The site considered here, on ornithine decarboxylase antizyme from Strongyloidea, poses a problem of mixed chemistry. Its helices display acidic, basic and nonpolar side chains side by side, so a partner must cover greasy surface while accommodating charges of both signs. The partner is an 84-residue helical minibinder. Every structure and every effect on binding described below comes from computation, and none has been measured.

Target sequence: YSIVCVIFSSELSSVLNFKVTHRVGVVAKEWRWVMVDPKTLALIIPIDQNPKSISRERFVSLLEYCEEELGVERILAVFNRPEMSEGFPRTLRYVGFRVLPPDAVPTPFSSDNFFVMSYHV

Starting binder: QRRRFSFRRRRRRRRRRFRRGNRGTRLIRRFRFLIEDFIYAFKQLIRALESGASPQEVIMLLRILVILLEEILEVLREMIAEAQ

Here is the predicted structure of the unmutated complex.
Amino acid sequence: YSIVCVIFSSELSSVLNFKVTHRVGVVAKEWRWVMVDPKTLALIIPIDQNPKSISRERFVSLLEYCEEELGVERILAVFNRPEMSEGFPRTLRYVGFRVLPPDAVPTPFSSDNFFVMSYHV
Amino acid sequence: QRRRFSFRRRRRRRRRRFRRGNRGTRLIRRFRFLIEDFIYAFKQLIRALESGASPQEVIMLLRILVILLEEILEVLREMIAEAQ
Repeated sequence: YSIVCVIFSSELSSVLNFKVTHRVGVVAKEWRWVMVDPKTLALIIPIDQNPKSISRERFVSLLEYCEEELGVERILAVFNRPEMSEGFPRTLRYVGFRVLPPDAVPTPFSSDNFFVMSYHV
Repeated sequence: QRRRFSFRRRRRRRRRRFRRGNRGTRLIRRFRFLIEDFIYAFKQLIRALESGASPQEVIMLLRILVILLEEILEVLREMIAEAQ
């Protein structure tokens, strides 16, 4: 895995890594994740994610897990492309995700390289 | 499609209004999540042993299982305290 995951792993317990890796993997095996801060989980989603391959029940369960077990306050959906208006981002809008203003995009992400949406649990 | 837009708002409002009155429900949900995590970790341990995984991987999984059991015990103690 990525250098970003290694950096945040040194600040997180191995149990947290295990839990989040498992729960994100239940939704989609190709998704990656990083804890931006103790209250913010970022999901790194493929830019070509097929919305039909994602179970809404499993995704909603992940949101519930983040709130109840992890104590996360917001979830970021991060796409490695600066502008996206269709595809999976549209599905996320229906779930309640909103596009994050460029000046609100937290490190390690930037609006120059990433399209970021947020959901407050 | 319009029902989907309203589900999130209604669920969120209801949780706010009954948050304190649903402490037992939150504990049961957390207990279920921890049991699910434990079962998954146990399956990973069995798979690792069957595949001849390294001692380091096995020890890591055992430590995860111990921590999950400790968390489960903590939730059980909280549930007992709630019942009193």

In the starting model, binder helix 2 runs from the target's Glu68 and Glu69, past Tyr65 and Arg23, to Phe18, while helix 3 meets target Val15, Phe18 and Lys19. Each candidate is made from, and compared with, the best design so far, called the parent. All changes are to the binder.

## Candidate 1

Leu34 to Asn with Ile64 to Met leaves predicted affinity about level, and the parent stays. Asn34 only grazes target Glu69, against which the leucine rested, while Met64 keeps target Phe18 and adds Ser14. The binder shifts, and its Arg30 loses a salt bridge to Glu69. These differences may offset one another.

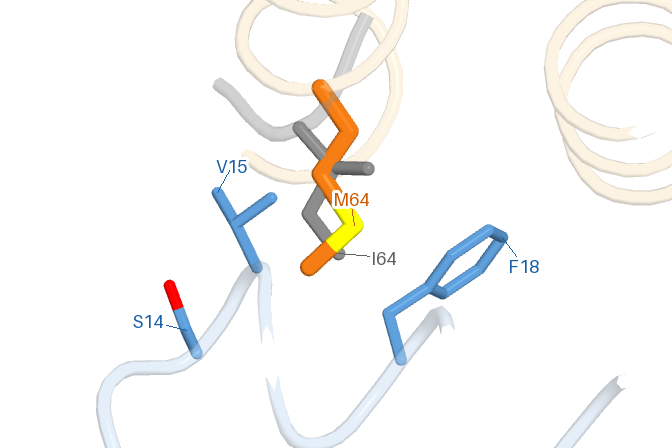
Ile64 to Met, with the old side chain gray, the new one orange, and target Ser14, Val15 and Phe18 blue. The close-ups each come from a single predicted structure, whose polar contacts are dashed; the text goes by what most predictions agree on, which may be fewer bonds.

## Candidate 2

Glu36 to Tyr with Ile64 to Tyr gives a large predicted loss. In the parent, Glu36 pairs with target Arg23 and Ile64 lies against target Phe18. The candidate cannot be placed reliably, so its contacts are unknown. Lost charge pairing and added bulk are both plausible causes.

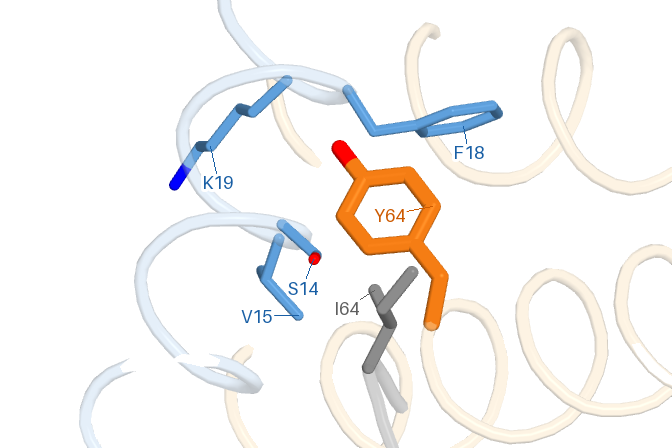
Ile64 to Tyr beside target Ser14, Val15, Phe18 and Lys19.

## Candidate 3

With Arg29 to Phe, Phe33 to Trp and Asp37 to Glu, the binder is predicted to bind far more weakly. All three sit on helix 2: Arg29 pairs with target Glu68, Phe33 nestles among target Glu64, Tyr65 and Glu68, and Asp37 bonds to target Arg23 and Tyr65. No dependable complex emerges, and the loss cannot be assigned to one change.

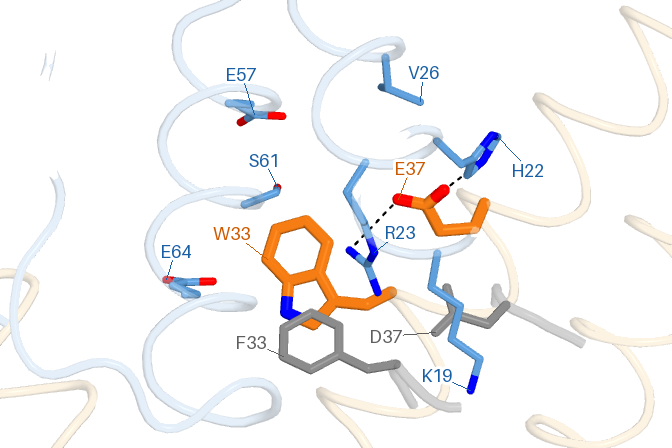
Phe33 to Trp and Asp37 to Glu, with target residues including Lys19, His22, Arg23 and Glu64.

## Candidate 4

Asp37 to Tyr alone makes predicted affinity fall steeply. The aspartate forms a salt bridge with target Arg23 and a hydrogen bond to target Tyr65, whereas with tyrosine the binder's placement is uncertain. A small anion appears to suit this spot, despite the like charge of target Glu69 nearby, and a large neutral ring cannot reproduce its ion pair.

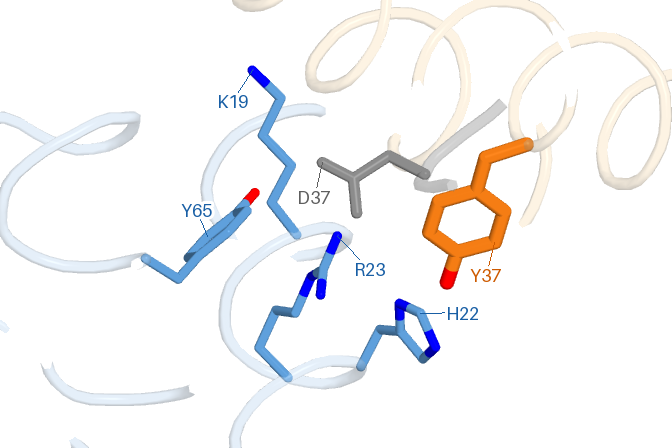
Asp37 to Tyr, overlaid on the parent's pose, with target Lys19, His22, Arg23 and Tyr65.

## Candidate 5

Arg15 to Glu is predicted to be roughly neutral and is not kept. The pose moves, but neither side chain at this helix 1 position holds a lasting contact with the target, which probably explains why a charge reversal matters so little.

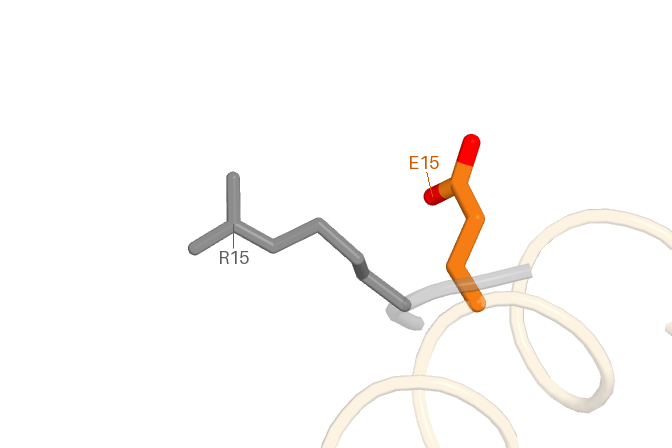
Arg15 to Glu, with the old binder overlaid on the new pose and no target residue near enough to draw.

## Candidate 6

Arg12 to Lys, Asp37 to Glu and Tyr40 to Thr are together expected to hurt badly. Arg12 has no stable target partner, but Asp37 engages target Arg23 and Tyr65, and Tyr40 covers target Phe18 and His22. The new arrangement is unresolved. A longer acid may misplace its charge and threonine offers less surface, although neither change is tested alone.

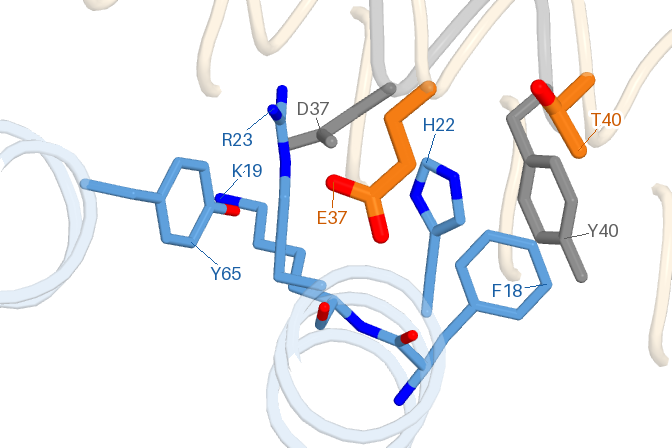
Asp37 to Glu and Tyr40 to Thr, overlaid on the parent's pose, with target Phe18, Lys19, His22, Arg23 and Tyr65.

## Candidate 7

Met60 to Arg brings a predicted gain, and this candidate becomes the parent. The methionine, on helix 3, has no persistent target contact, and the arginine only brushes target Ser14 and Phe18. Elsewhere, binder Arg63 gains a salt bridge to target Glu11, while binder Phe33 loses touch with target Glu68. The benefit may therefore be indirect, arising from the new ion pair.

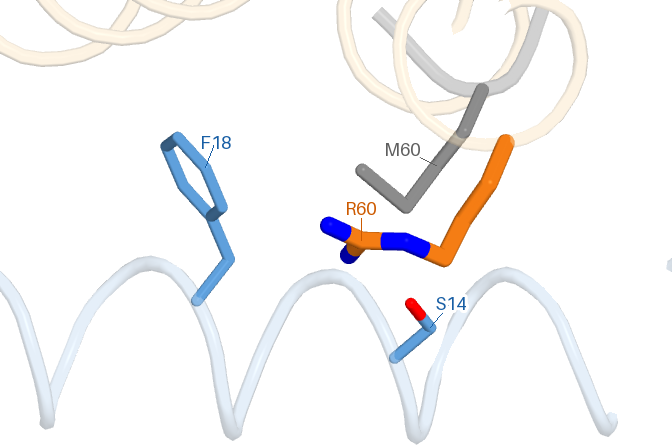
Met60 to Arg near target Ser14 and Phe18.

## Candidate 8

Combining Leu34 to Met, Ile64 to Asp and Leu68 to Val produces a large predicted loss. In the parent, Leu34 rests against target Glu69, Ile64 covers target Val15 and Phe18, and Leu68 skims target Val15 and Lys19. The candidate has no trustworthy bound geometry. Aspartate is a likely culprit, since burying a charge against nonpolar groups is costly, but the other changes may contribute.

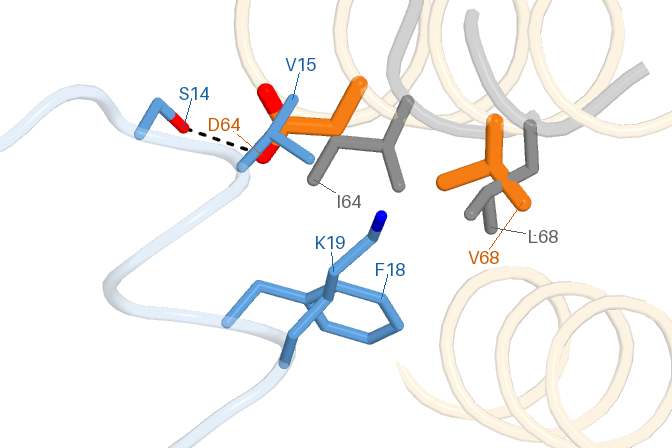
Ile64 to Asp and Leu68 to Val, with target Ser14, Val15, Phe18 and Lys19.

## Candidate 9

With Leu34 to Asn and Leu68 to Ile, predicted affinity rises, and both changes are carried forward. Asn34 replaces simple packing against target Glu69 with a hydrogen bond, a natural match of amide to carboxylate. Ile68 lightly meets target Lys19. Binder Arg26 gains a salt bridge to target Glu68 and binder Phe33 regains contact with it, although binder Arg30 loses its bridge to Glu69 and binder Asp37 sits near that like charge. Asn34 gave neither this bond nor a gain in candidate 1, so its value seems to depend on context.

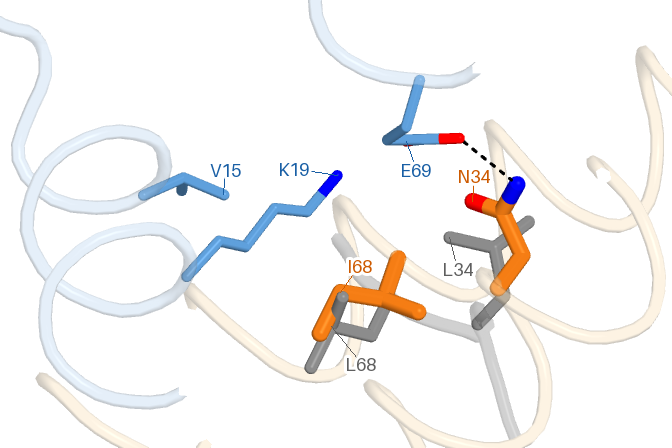
Leu34 to Asn and Leu68 to Ile, with target Val15, Lys19 and Glu69.

## Candidate 10

The candidate bearing Arg30 to Asn, Tyr40 to Ile and Leu61 to Val is predicted to bind much more weakly. Position 30 trades contact with target Glu68 for a hydrogen bond to Glu69. Ile40 still reaches target Phe18 and His22, but Val61 gives up the leucine's contact with Phe18. The binder shifts, and its Arg26 no longer pairs with Glu68. A poorer hold on both Phe18 and Glu68 may account for the loss.

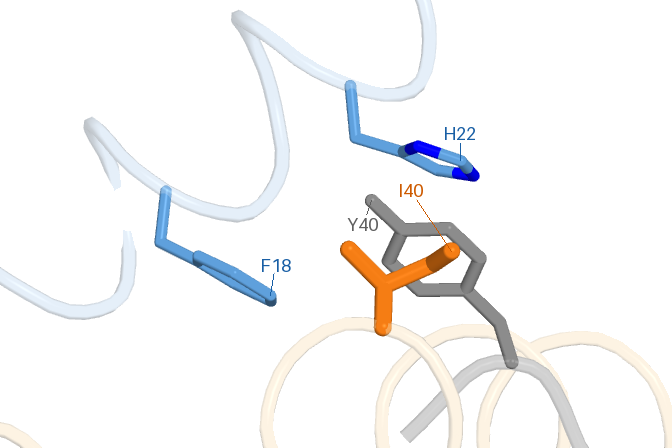
Tyr40 to Ile beside target Phe18 and His22.

## Candidate 11

Gln44 to Val, Glu70 to Gln and Glu74 to Gln are jointly expected to help, and all three enter the parent. Valine, like the glutamine before it, lies against target Phe18, but offers a wholly nonpolar surface. Positions 70 and 74 make no regular target contact before or after, and binder Ile68 now settles against target Lys19. Better nonpolar matching or less negative charge facing a glutamate-rich site could explain the gain; the two are not separated.

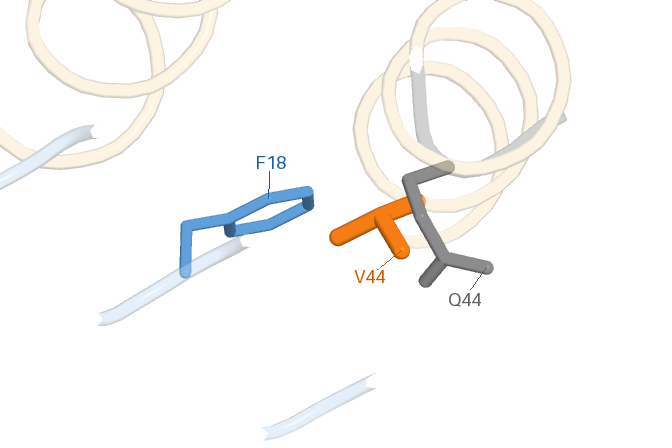
Gln44 to Val beside target Phe18.

## Candidate 12

Phe33 to Ser causes a large predicted loss. Serine keeps the backbone hydrogen bond to target Arg23 and adds another bond to it, but the ring's packing against target Glu64, Tyr65 and Glu68 disappears. As the pose moves, binder Asn34 switches from target Glu69 to Lys19, binder Arg30 leaves Glu68, and binder Asp37 loses its hydrogen bond to Tyr65. The ring apparently seats helix 2 so that its neighbors can bond.

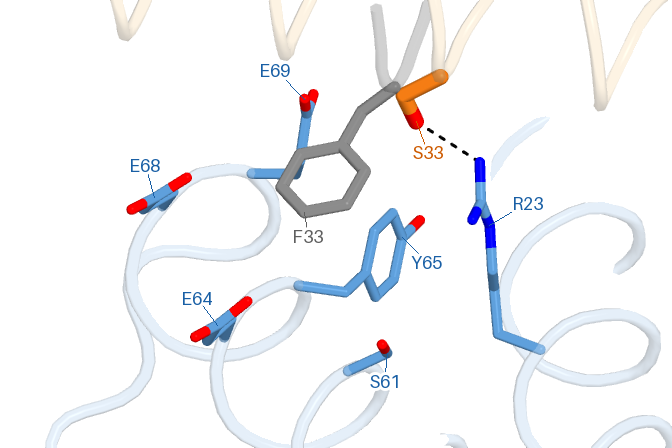
Phe33 to Ser among target Arg23, Ser61, Glu64, Tyr65, Glu68 and Glu69.

## Candidate 13

After Arg19 to Phe, predicted affinity is essentially unchanged, so the parent stands. The helix 1 arginine has no consistent target contact, whereas the phenylalanine leans on target Glu67 in a shifted pose. An added contact need not improve a design, and a ring may gain little beside an acidic side chain alone.

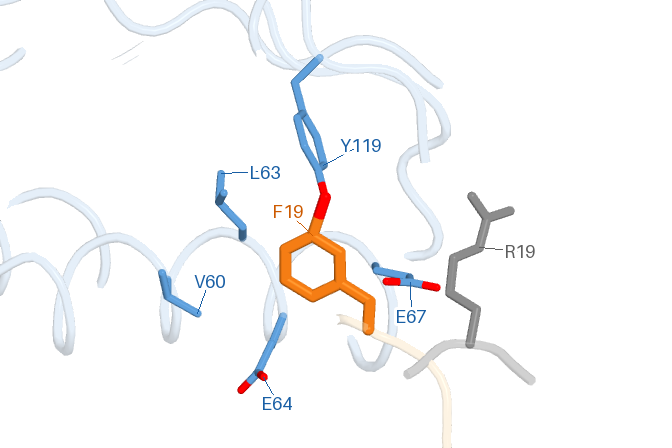
Arg19 to Phe, with the old binder overlaid on the new pose, near target Val60, Leu63, Glu64, Glu67 and Tyr119.

## Candidate 14

Arg19 to Asn, Arg30 to Lys and Phe33 to Tyr sharply lower predicted affinity. Position 19 remains without a steady partner, and Lys30 pairs with target Glu69 where the arginine lay against Glu68. Tyr33 keeps the backbone bond to target Arg23 and contact with Tyr65 and Glu68, but exchanges target Glu64 for Glu69. The binder moves, and its Asn34 loses the hydrogen bond to Glu69. Even conservative changes may, in combination, upset this network.

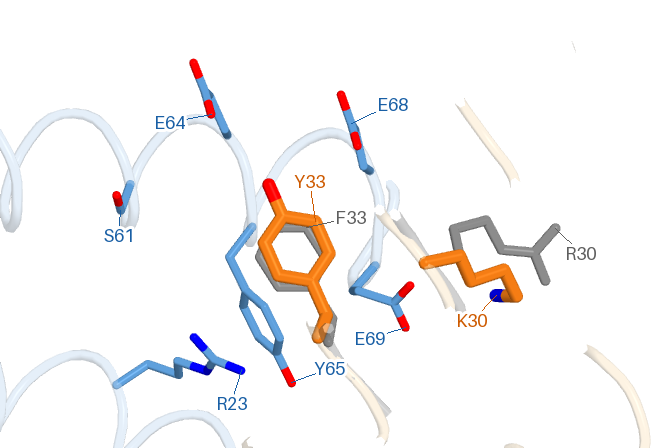
Phe33 to Tyr and Arg30 to Lys, with target Arg23, Ser61, Glu64, Tyr65, Glu68 and Glu69.

## Candidate 15

Arg26 to Ile with Asn34 to Tyr is expected to hurt greatly. Isoleucine forfeits the salt bridge to target Glu68, while Tyr34 still hydrogen-bonds to target Glu69 and also presses against it. Binder Arg30 turns from Glu68 to pair with Glu69, and binder Asp37 loses both its hydrogen bond and its packing with target Tyr65. The extra contacts at Glu69 seem not to repay these losses.

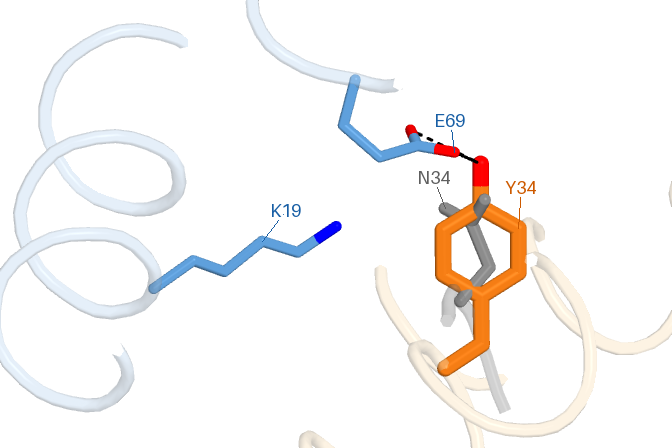
Asn34 to Tyr with target Lys19 and Glu69.

## Candidate 16

Phe7 to Tyr, Phe33 to Lys and Glu71 to Asp yield a large predicted loss. Phe7 has no sustained target contact in the parent, but Phe33 packs around target Tyr65 and Glu71 pairs with target Lys19. The candidate's position on the target is uncertain. Removing the ring is a likely cause, given candidate 12, and the shorter acid may also struggle to reach Lys19.

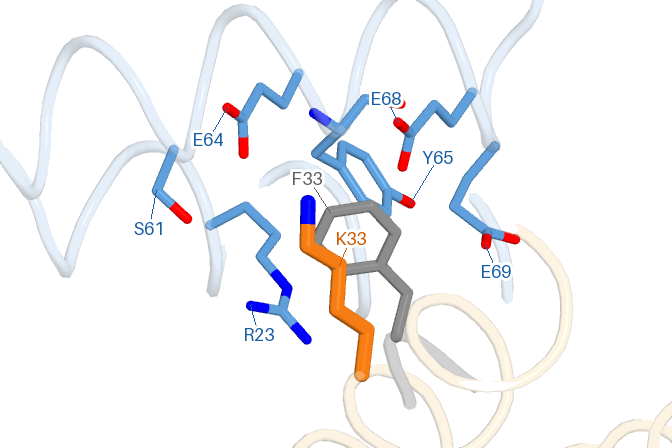
Phe33 to Lys among target Arg23, Ser61, Glu64, Tyr65, Glu68 and Glu69.

## The resulting design

Candidate 11 is the best overall and is predicted to bind far more tightly than the starting binder, with a confidently modelled interface. It carries Leu34 to Asn, Gln44 to Val, Met60 to Arg, Leu68 to Ile, Glu70 to Gln and Glu74 to Gln.

Final binder: QRRRFSFRRRRRRRRRRFRRGNRGTRLIRRFRFNIEDFIYAFKVLIRALESGASPQEVIRLLRILVIILQEILQVLREMIAEAQ

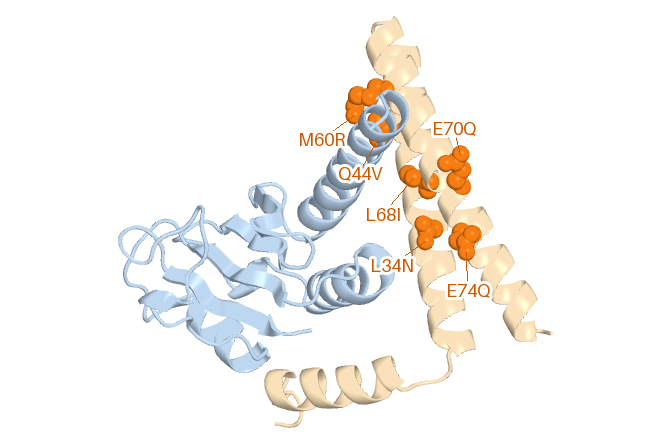
The whole final complex, with the target pale blue, the binder pale orange, and side chains that differ from the start as orange spheres.

The predictions favor a binder centered on Phe33 and Asp37 of helix 2: a phenyl ring against target Glu64, Tyr65 and Glu68, and a short acid linking target Arg23 and Tyr65. Single changes support the importance of both. They also support arginine at binder position 60, though its role may be indirect.

The other preferences rest on combined changes and modelled contacts. Target Val15 and Phe18 call for aromatic or aliphatic cover, supplied by binder Tyr40, Ala41, Val44, Ile64 and Ile67. Around this patch, the models favor complementary polar partners: binder Arg26 and Arg29 for target Glu68, binder Arg63 for target Glu11, binder Glu36 for target Arg23, binder Glu71 for target Lys19, and the amide of binder Asn34 for target Glu69.

Single changes on helix 1 offer little predicted benefit. The predictions argue against replacing the ring at binder position 33 or enlarging the side chain at 37, and, less certainly, against an acid or a bulky ring at 64, a smaller residue at 40, or giving up the salt bridges to target Glu68.